# Fitting a minibinder to a sigma-70-like protein

The binder covers a largely helical surface of a sigma-70-like protein from Actinomycetospora, where hydrophobic side chains lie beside a few polar and charged ones. The binder has 79 residues and meets this surface with two helices.

Target: MSDAEAVHEGGGDGEVDAALAALVTELGSCIESLRAARDRAEELQEQRAGGADWLTAVRAEEPPLIVERISQALGSLNTVGGRWRRREATALHASGMSINEIARLFGVTRQRASVLVREQADAGEGG

Starting binder: SRRDRRREQLYNAIDILRALLRYLERRRRRRRRRRRAAAAAGGGAAAADDADADEEEEEIREALELLRILKLYVALNYA

Structure prediction before any mutation:
């Protein structure tokens, strides 16, 4: 009759959970911005079908341009998503997952996976 | 710091989204196996797992949507 020692809380990963939540929030923001860009592009295509030439449609595009919306989304995804991926890779490695498994999980080379784990150690600042 | 930087950022964002999807799908599979094993042993599944499952499915859906948009951008601009 042992005490219920079935499961210790496995989550010392509050920083990973916060990084994931931030990434999910950015997904929603990026989707909304890019949906607006898609709607504008579809409107331009309809204008071309109605007789407007492509150059006229492009000149009528209002800022932020479709390309600017995509650049903004890429920047935020790289910053927020990169932070999550590094922290997740580090946590997985600390729990015993091999570099090769991490690389396969994330779809990156083994070399990149190794860098992800090392970059988190370096980013811990010289505290 | 122009077109090459944007292309690198695009593929890296796609890779990040794929990594996120694989992570979430792995977590979903592990949750479902736990529920199946608990049901086979006569245990009940906790209601908290259902709330987490709903949230996770929404996250997967959002990641898939954004990935689809970025892949379309690749096809239109770099194919």
């Amino acid at each position: 009759m042992s005490d219920a020692e079935a499961v210790h809380e496995g989550g010392g990963d509050g920083e990973v959970d916060a990084a994931l939540a931030a990434l999910v929030t950015e997904l929603g923001s990026c989707i909304e911005s890019l949906r607006a860009a898609r709607d504008r592009a579809e409107e331009l295509q309809e204008q071309r079908a109605g007789g407007a030439d492509w150059l006229t449609a492009v000149r009528a595009e209002e800022p932020p341009l479709i390309v600017e919306r995509i650049s903004q989304a890429l920047g935020s995804l790289n910053t927020v998503g990169g932070r999550w991926r590094r922290r997740e890779a580090t946590a997985l490695h600390a729990s015993g997952m091999s570099i090769n498994e991490i690389a396969r999980l994330f779809g990156v080379t083994r070399q990149r996976a190794s860098v992800l784990v090392r970059e988190q150690a370096d980013a811990g600042e010289g505290g | 710091s122009r077109r090459d930087r944007r292309r690198e950022q695009l593929y890296n964002a796609i890779d990040i989204l794929r990594a996120l999807l694989r992570y979430l799908e792995r977590r979903r599979r592990r949750r479902r196996r736990r529920r199946r094993a608990a049901a086979a042993a006569g245990g009940g599944a906790a209601a908290a797992d259902d709330a987490d499952a709903d949230e996770e499915e929404e996250e997967i859906r959002e990641a898939l949507e954004l990935l689809r948009i970025l892949k379309l951008y690749v096809a239109l601009n770099y194919a």

All structures and binding outcomes here are computer predictions, not measurements. Each round edits the baseline, the best binder so far, and is compared with it.

## Round 1

Tyr23, in the binder's first helix, rests against target Trp84 and Glu88. What affinity change is expected with valine in place of Tyr23?

Result: An increase, and this becomes the baseline. Valine keeps both contacts and adds target Leu105 and Phe106, while binder Arg27 gains a salt bridge to Glu88. A compact side chain probably fits this hydrophobic patch better.

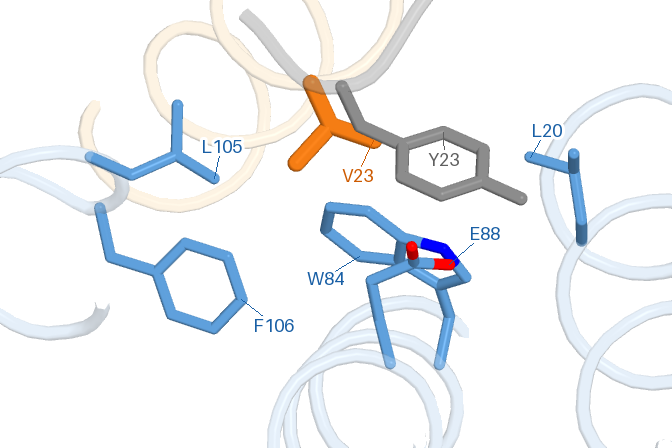
Valine in place of Tyr23 near target Trp84, Glu88, Leu105 and Phe106, with the old side chain gray, the new orange and target residues blue. Here and below, any dashes link polar atoms that lie close in one sampled model; the text goes by what most predictions agree on, which may be fewer bonds.

## Round 2

In the second helix, Glu62 grazes target Val24, Leu27 and Ile31, Ala63 grazes Leu27, and Ile69 meets Leu34. Is lysine in place of Glu62, with tryptophan in place of Ala63 and arginine in place of Ile69, a predicted downgrade?

Result: Yes. The binder shifts, losing its salt bridge to target Arg35. The tryptophan reaches target Ile31 and Leu34, but neither new positive residue holds a contact, perhaps because charge suits this hydrophobic stretch poorly.

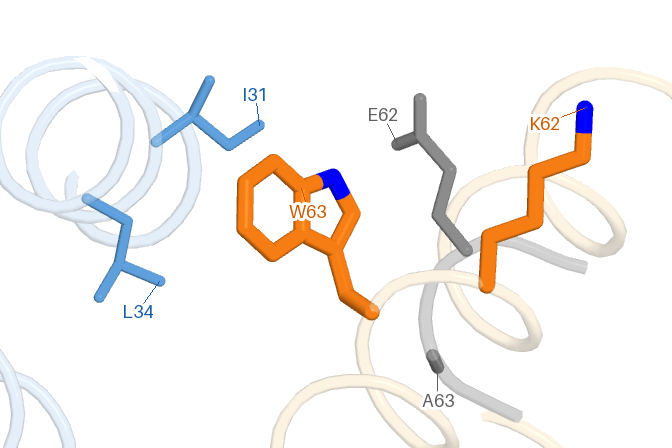
Tryptophan in place of Ala63 and lysine in place of Glu62 near target Ile31 and Leu34, with the old binder overlaid on the new pose.

## Round 3

Ala75, in the second helix, makes no lasting target contact. With arginine in place of Ala75, is modelled binding tighter or weaker?

Result: Apparently neither, so the baseline stays. Arginine also finds no partner, and binder Ile69 loses target Leu34 at no evident cost.

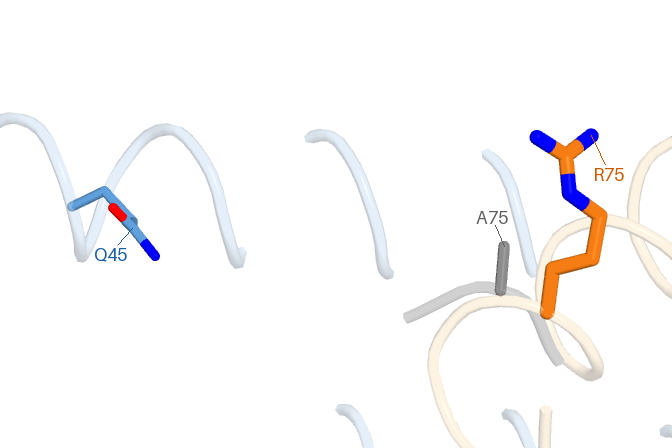
Arginine in place of Ala75, with target Gln45.

## Round 4

Arg68, on the same helix, has no regular target partner. Is histidine in place of Arg68 predicted to hurt the interaction?

Result: No, it probably stays the same. Histidine is equally unengaged, and the edit is dropped.

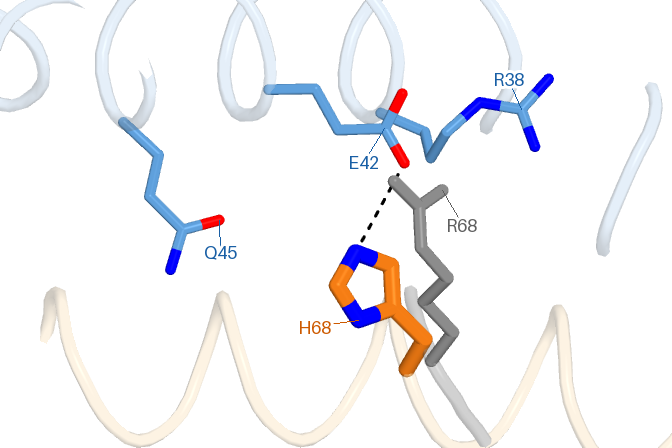
Histidine in place of Arg68, with target Arg38, Glu42 and Gln45.

## Round 5

Binder Ile16 lies against target Gly81 and Arg85, Arg27 pairs with target Glu88, and Glu62 brushes the Ile31 patch. How is affinity expected to respond to glutamate in place of Ile16, phenylalanine in place of Arg27 and tyrosine in place of Glu62?

Result: It falls sharply, and no reliable bound arrangement emerges. Burying a charge at position 16 and removing a salt bridge are plausible causes, though neither is isolated.

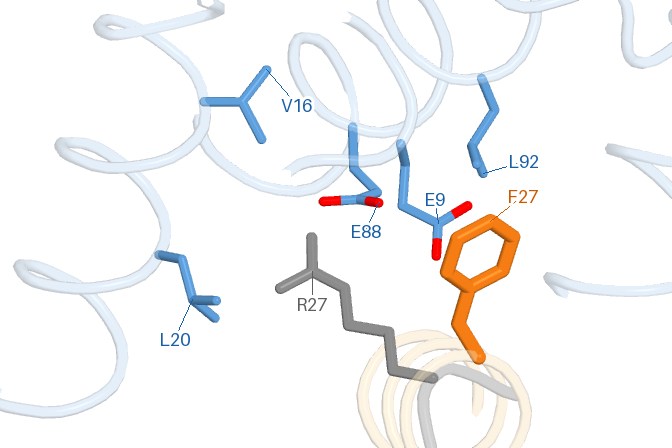
Phenylalanine in place of Arg27 near target Glu88 and Leu92, with the variant overlaid on the earlier pose.

## Round 6

In the first helix, Leu10 touches target Leu74, Asn12 hydrogen-bonds to Asn78 and Arg85, and Ile16 covers Gly81. Do phenylalanine in place of Leu10, tryptophan in place of Asn12 and glutamate in place of Ile16 make a predicted downgrade?

Result: Yes, a large one, with no trustworthy pose. Glutamate at 16 recurs from round 5, casting suspicion on it, but tryptophan also cannot reproduce asparagine's hydrogen bonding.

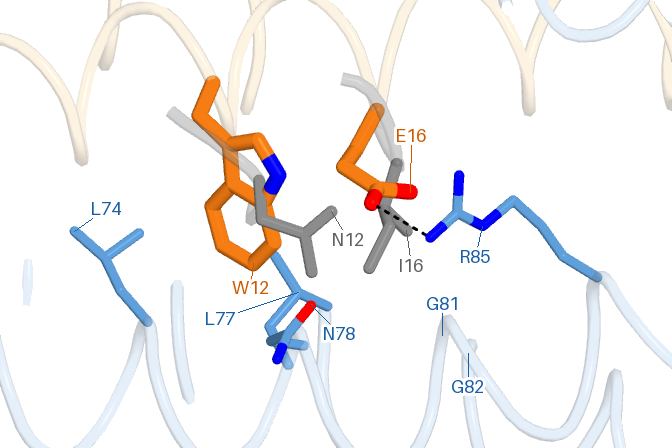
Glutamate in place of Ile16 and tryptophan in place of Asn12, near target Asn78, Gly81 and Arg85.

## Round 7

Binder Leu10 sits against target Leu74. With tyrosine in place of Leu10, should we expect a stronger or weaker grip?

Result: Neither, it seems, and the baseline holds. Tyrosine keeps the contact. A ring evidently fits here, making phenylalanine a less likely culprit in round 6.

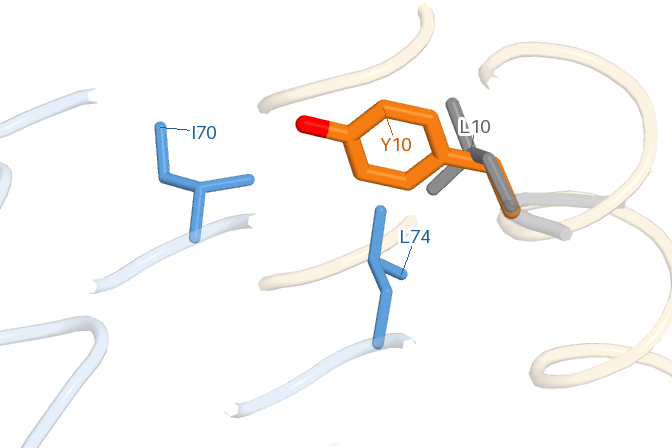
Tyrosine in place of Leu10, with target Ile70 and Leu74.

## Round 8

Binder Ala13 meets target Leu77, Val23 occupies the patch by Trp84 and Phe106, and Glu59 touches Val24. Would tyrosine in place of both Ala13 and Val23, plus methionine in place of Glu59, harm predicted binding?

Result: Yes, badly, leaving the placement uncertain. The starting binder accommodated Tyr23, so that reversion alone seems insufficient. Crowding at position 13 may contribute.

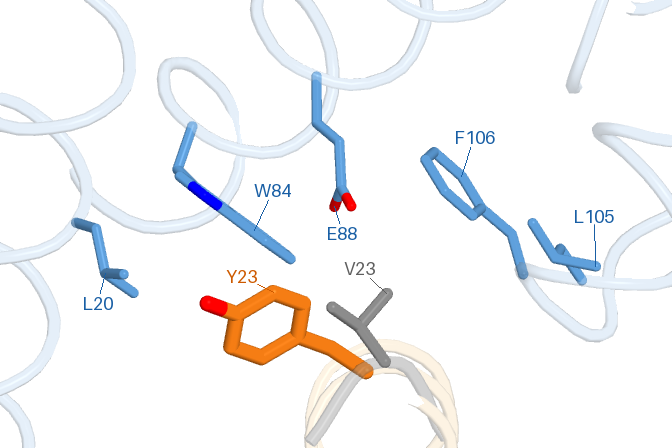
Tyrosine in place of Val23, near target Trp84, Glu88, Leu105 and Phe106.

## Round 9

Binder Glu62 only skims target Val24, Leu27 and Ile31. What is the expected affinity change with methionine in place of Glu62?

Result: None to speak of, and it is not kept. Methionine settles against all three, but binder Glu65 loses its salt bridge to target Arg35, possibly cancelling the gain.

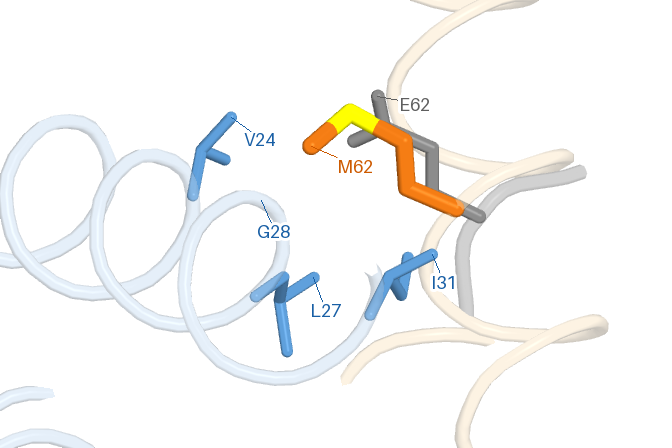
Methionine in place of Glu62, near target Val24, Leu27 and Ile31.

## Round 10

Binder Asp15 grazes target Arg85, Leu20 contacts target Leu23 and Trp84, and Glu65 touches Ile31 and pairs with Arg35. Is glycine in place of Asp15, with isoleucine in place of Leu20 and leucine in place of Glu65, a predicted step down?

Result: Yes, a steep one, with no dependable complex. Two acids near target arginines disappear, glycine may loosen the helix, and isoleucine branches differently. These effects cannot be separated.

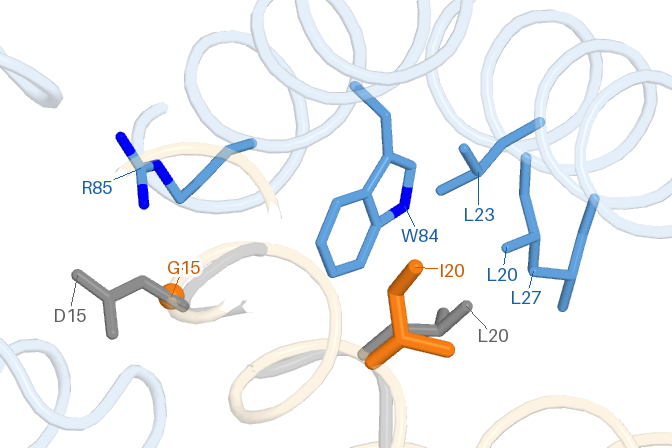
Isoleucine in place of Leu20 and glycine in place of Asp15, near target Leu23, Trp84 and Arg85.

## Round 11

Binder Ala13 touches target Leu77, Ala19 meets Trp84 and Phe106, and Glu62 skims the Ile31 patch. With glycine in place of Ala13, isoleucine in place of Ala19 and leucine in place of Glu62, is modelled binding more or less avid?

Result: More avid, and all three enter the baseline. Isoleucine adds target Arg85 to alanine's contacts, leucine lies against Leu27 and Ile31, and glycine just brushes Leu77 and Asn78.

Binder Asp15 gains a salt bridge to target Arg85, and Arg22 a hydrogen bond to the Leu105 backbone, though binder Val23 loses Leu105. Fuller hydrophobic packing may explain the gain, but no single edit can claim it.

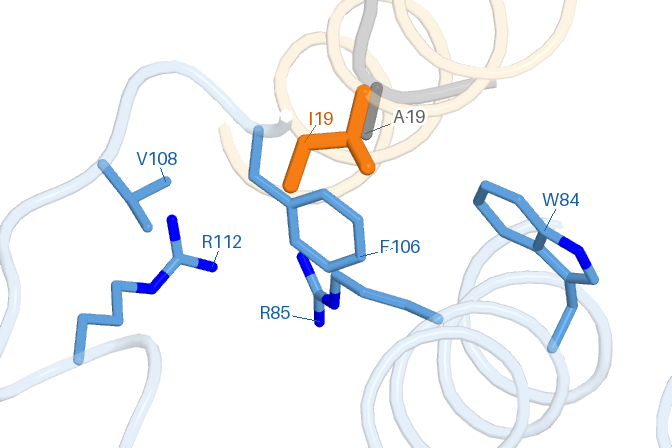
Isoleucine in place of Ala19, near target Trp84, Arg85 and Phe106.

## Round 12

Binder Ile16 now contacts target Leu23, Gly81 and Arg85, Val23 meets Trp84, Glu88 and Phe106, and Asn77 has no steady partner. Are alanine in place of Ile16, phenylalanine in place of Val23 and threonine in place of Asn77 predicted to hurt?

Result: Yes, severely, and no convincing pose remains. Alanine may leave a hollow where isoleucine packed, while phenylalanine restores the bulk removed in round 1.

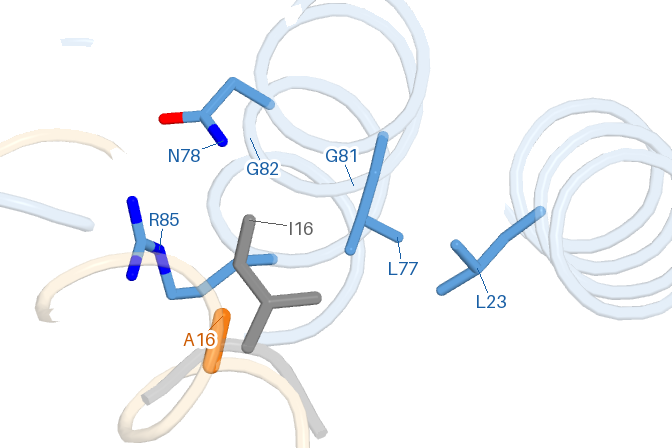
Alanine in place of Ile16 near target Leu23, Gly81 and Arg85, with the variant overlaid on the earlier pose.

## Round 13

Leu72, in the second helix, holds no target contact. What affinity change is expected with arginine in place of Leu72?

Result: Essentially none, so leucine stays. Arginine finds no partner either, although binder Ile16 picks up target Asn78.

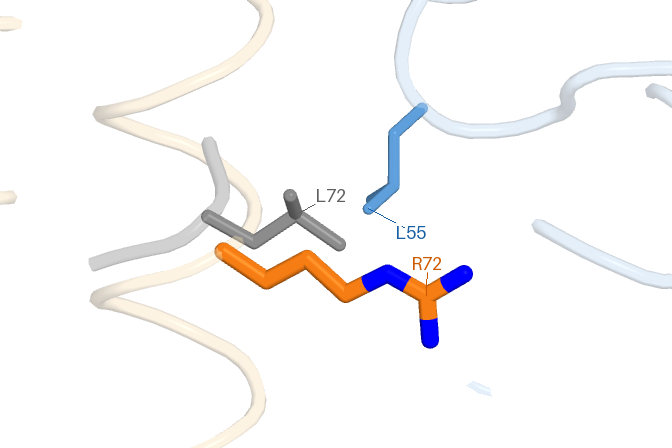
Arginine in place of Leu72, with target Leu55.

## Round 14

Tyr73, late in the second helix, lightly touches target Ile70. Is leucine in place of Tyr73 a predicted downgrade?

Result: No, a lateral move, and it is not kept. Leucine packs against target Ile70 and binder Leu76 reaches Ala41, but binder Arg6 nears target Arg59, a possibly offsetting repulsion.

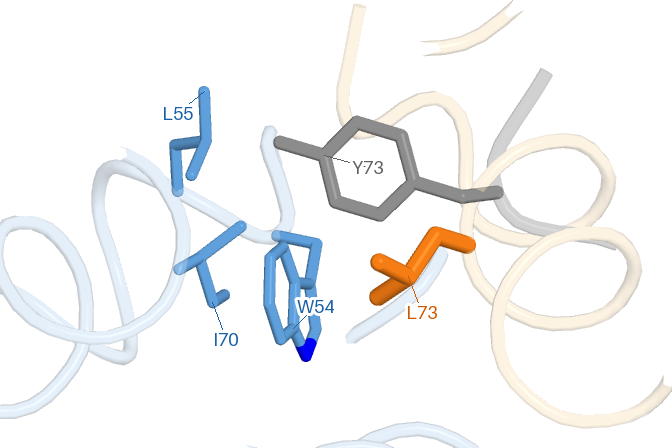
Leucine in place of Tyr73, with target Trp54, Leu55 and Ile70.

## Round 15

Binder Tyr73 still grazes target Ile70. With isoleucine in place of Tyr73, is computed binding tighter or looser?

Result: Apparently neither, and tyrosine stays. Isoleucine makes no steady contact, while binder Glu65 gains a salt bridge to target Arg38. Three side chains fare alike, suggesting position 73 contributes little.

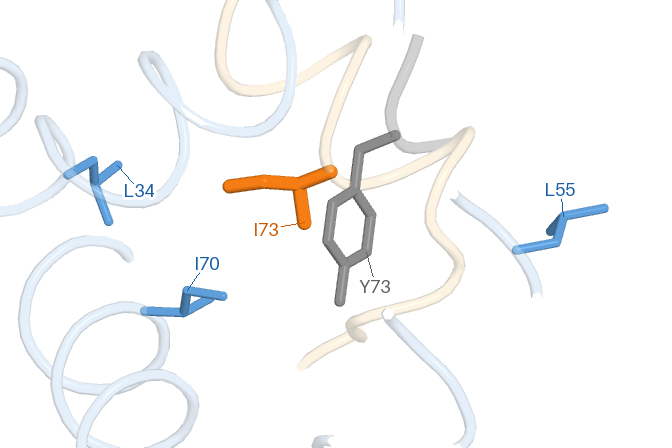
Isoleucine in place of Tyr73, with target Leu34, Leu55 and Ile70.

## Round 16

Binder Arg6 skims target Val67, Ser71 and Leu74, Asn12 hydrogen-bonds to Asn78 and Arg85, and the loop residue Gly42 is unengaged. Would isoleucine in place of Arg6, glutamate in place of Asn12 and threonine in place of Gly42 hurt modelled binding?

Result: No, it looks unchanged, and none is kept. Isoleucine meets target Ser71 and threonine stays free. Glutamate still touches target Asn78 and forms a salt bridge with Arg85, perhaps compensating for the lost hydrogen bonds.

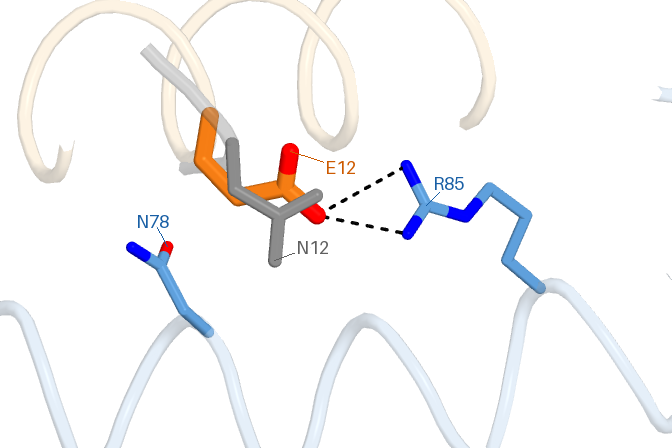
Glutamate in place of Asn12, with target Asn78 and Arg85.

## What the target wants

The best design comes from round 11, with Gly13, Ile19, Val23 and Leu62 distinguishing it from the start. Its interface is confidently modelled and its predicted binding stronger.

Final binder: SRRDRRREQLYNGIDILRILLRVLERRRRRRRRRRRAAAAAGGGAAAADDADADEEEEEIRLALELLRILKLYVALNYA

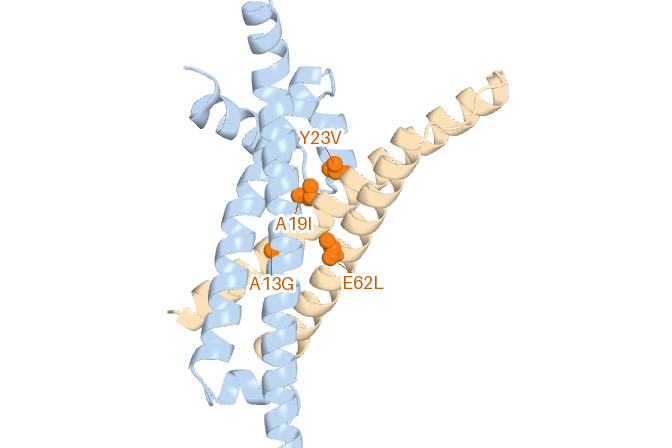
The final complex, with the target pale blue, the binder pale orange and side chains that differ from the start as orange spheres.

The predictions favor aliphatic side chains at binder positions 16, 19, 20 and 23, covering target Leu23, Gly81, Trp84 and Phe106. Valine over tyrosine at 23 is the only improvement traced to one edit. On the second helix, binder Leu62, Leu66 and Ile69 cover target Leu27, Ile31 and Leu34.

Polar partners surround this core: asparagine or glutamate at binder position 12 for target Asn78 and Arg85, acids at 15 and 65 for Arg85 and Arg35, and arginines at 22 and 27 for the backbone of Arg104 and Leu105 and for Glu88. Binder positions 10, 68, 72, 73 and 75 tolerate the replacements tried singly.

The predictions favor avoiding a ring at 23. More tentatively, since these edits came in groups, they argue against charging or shrinking position 16, bulk at 12 or 13, and positive charge at 62 and 69.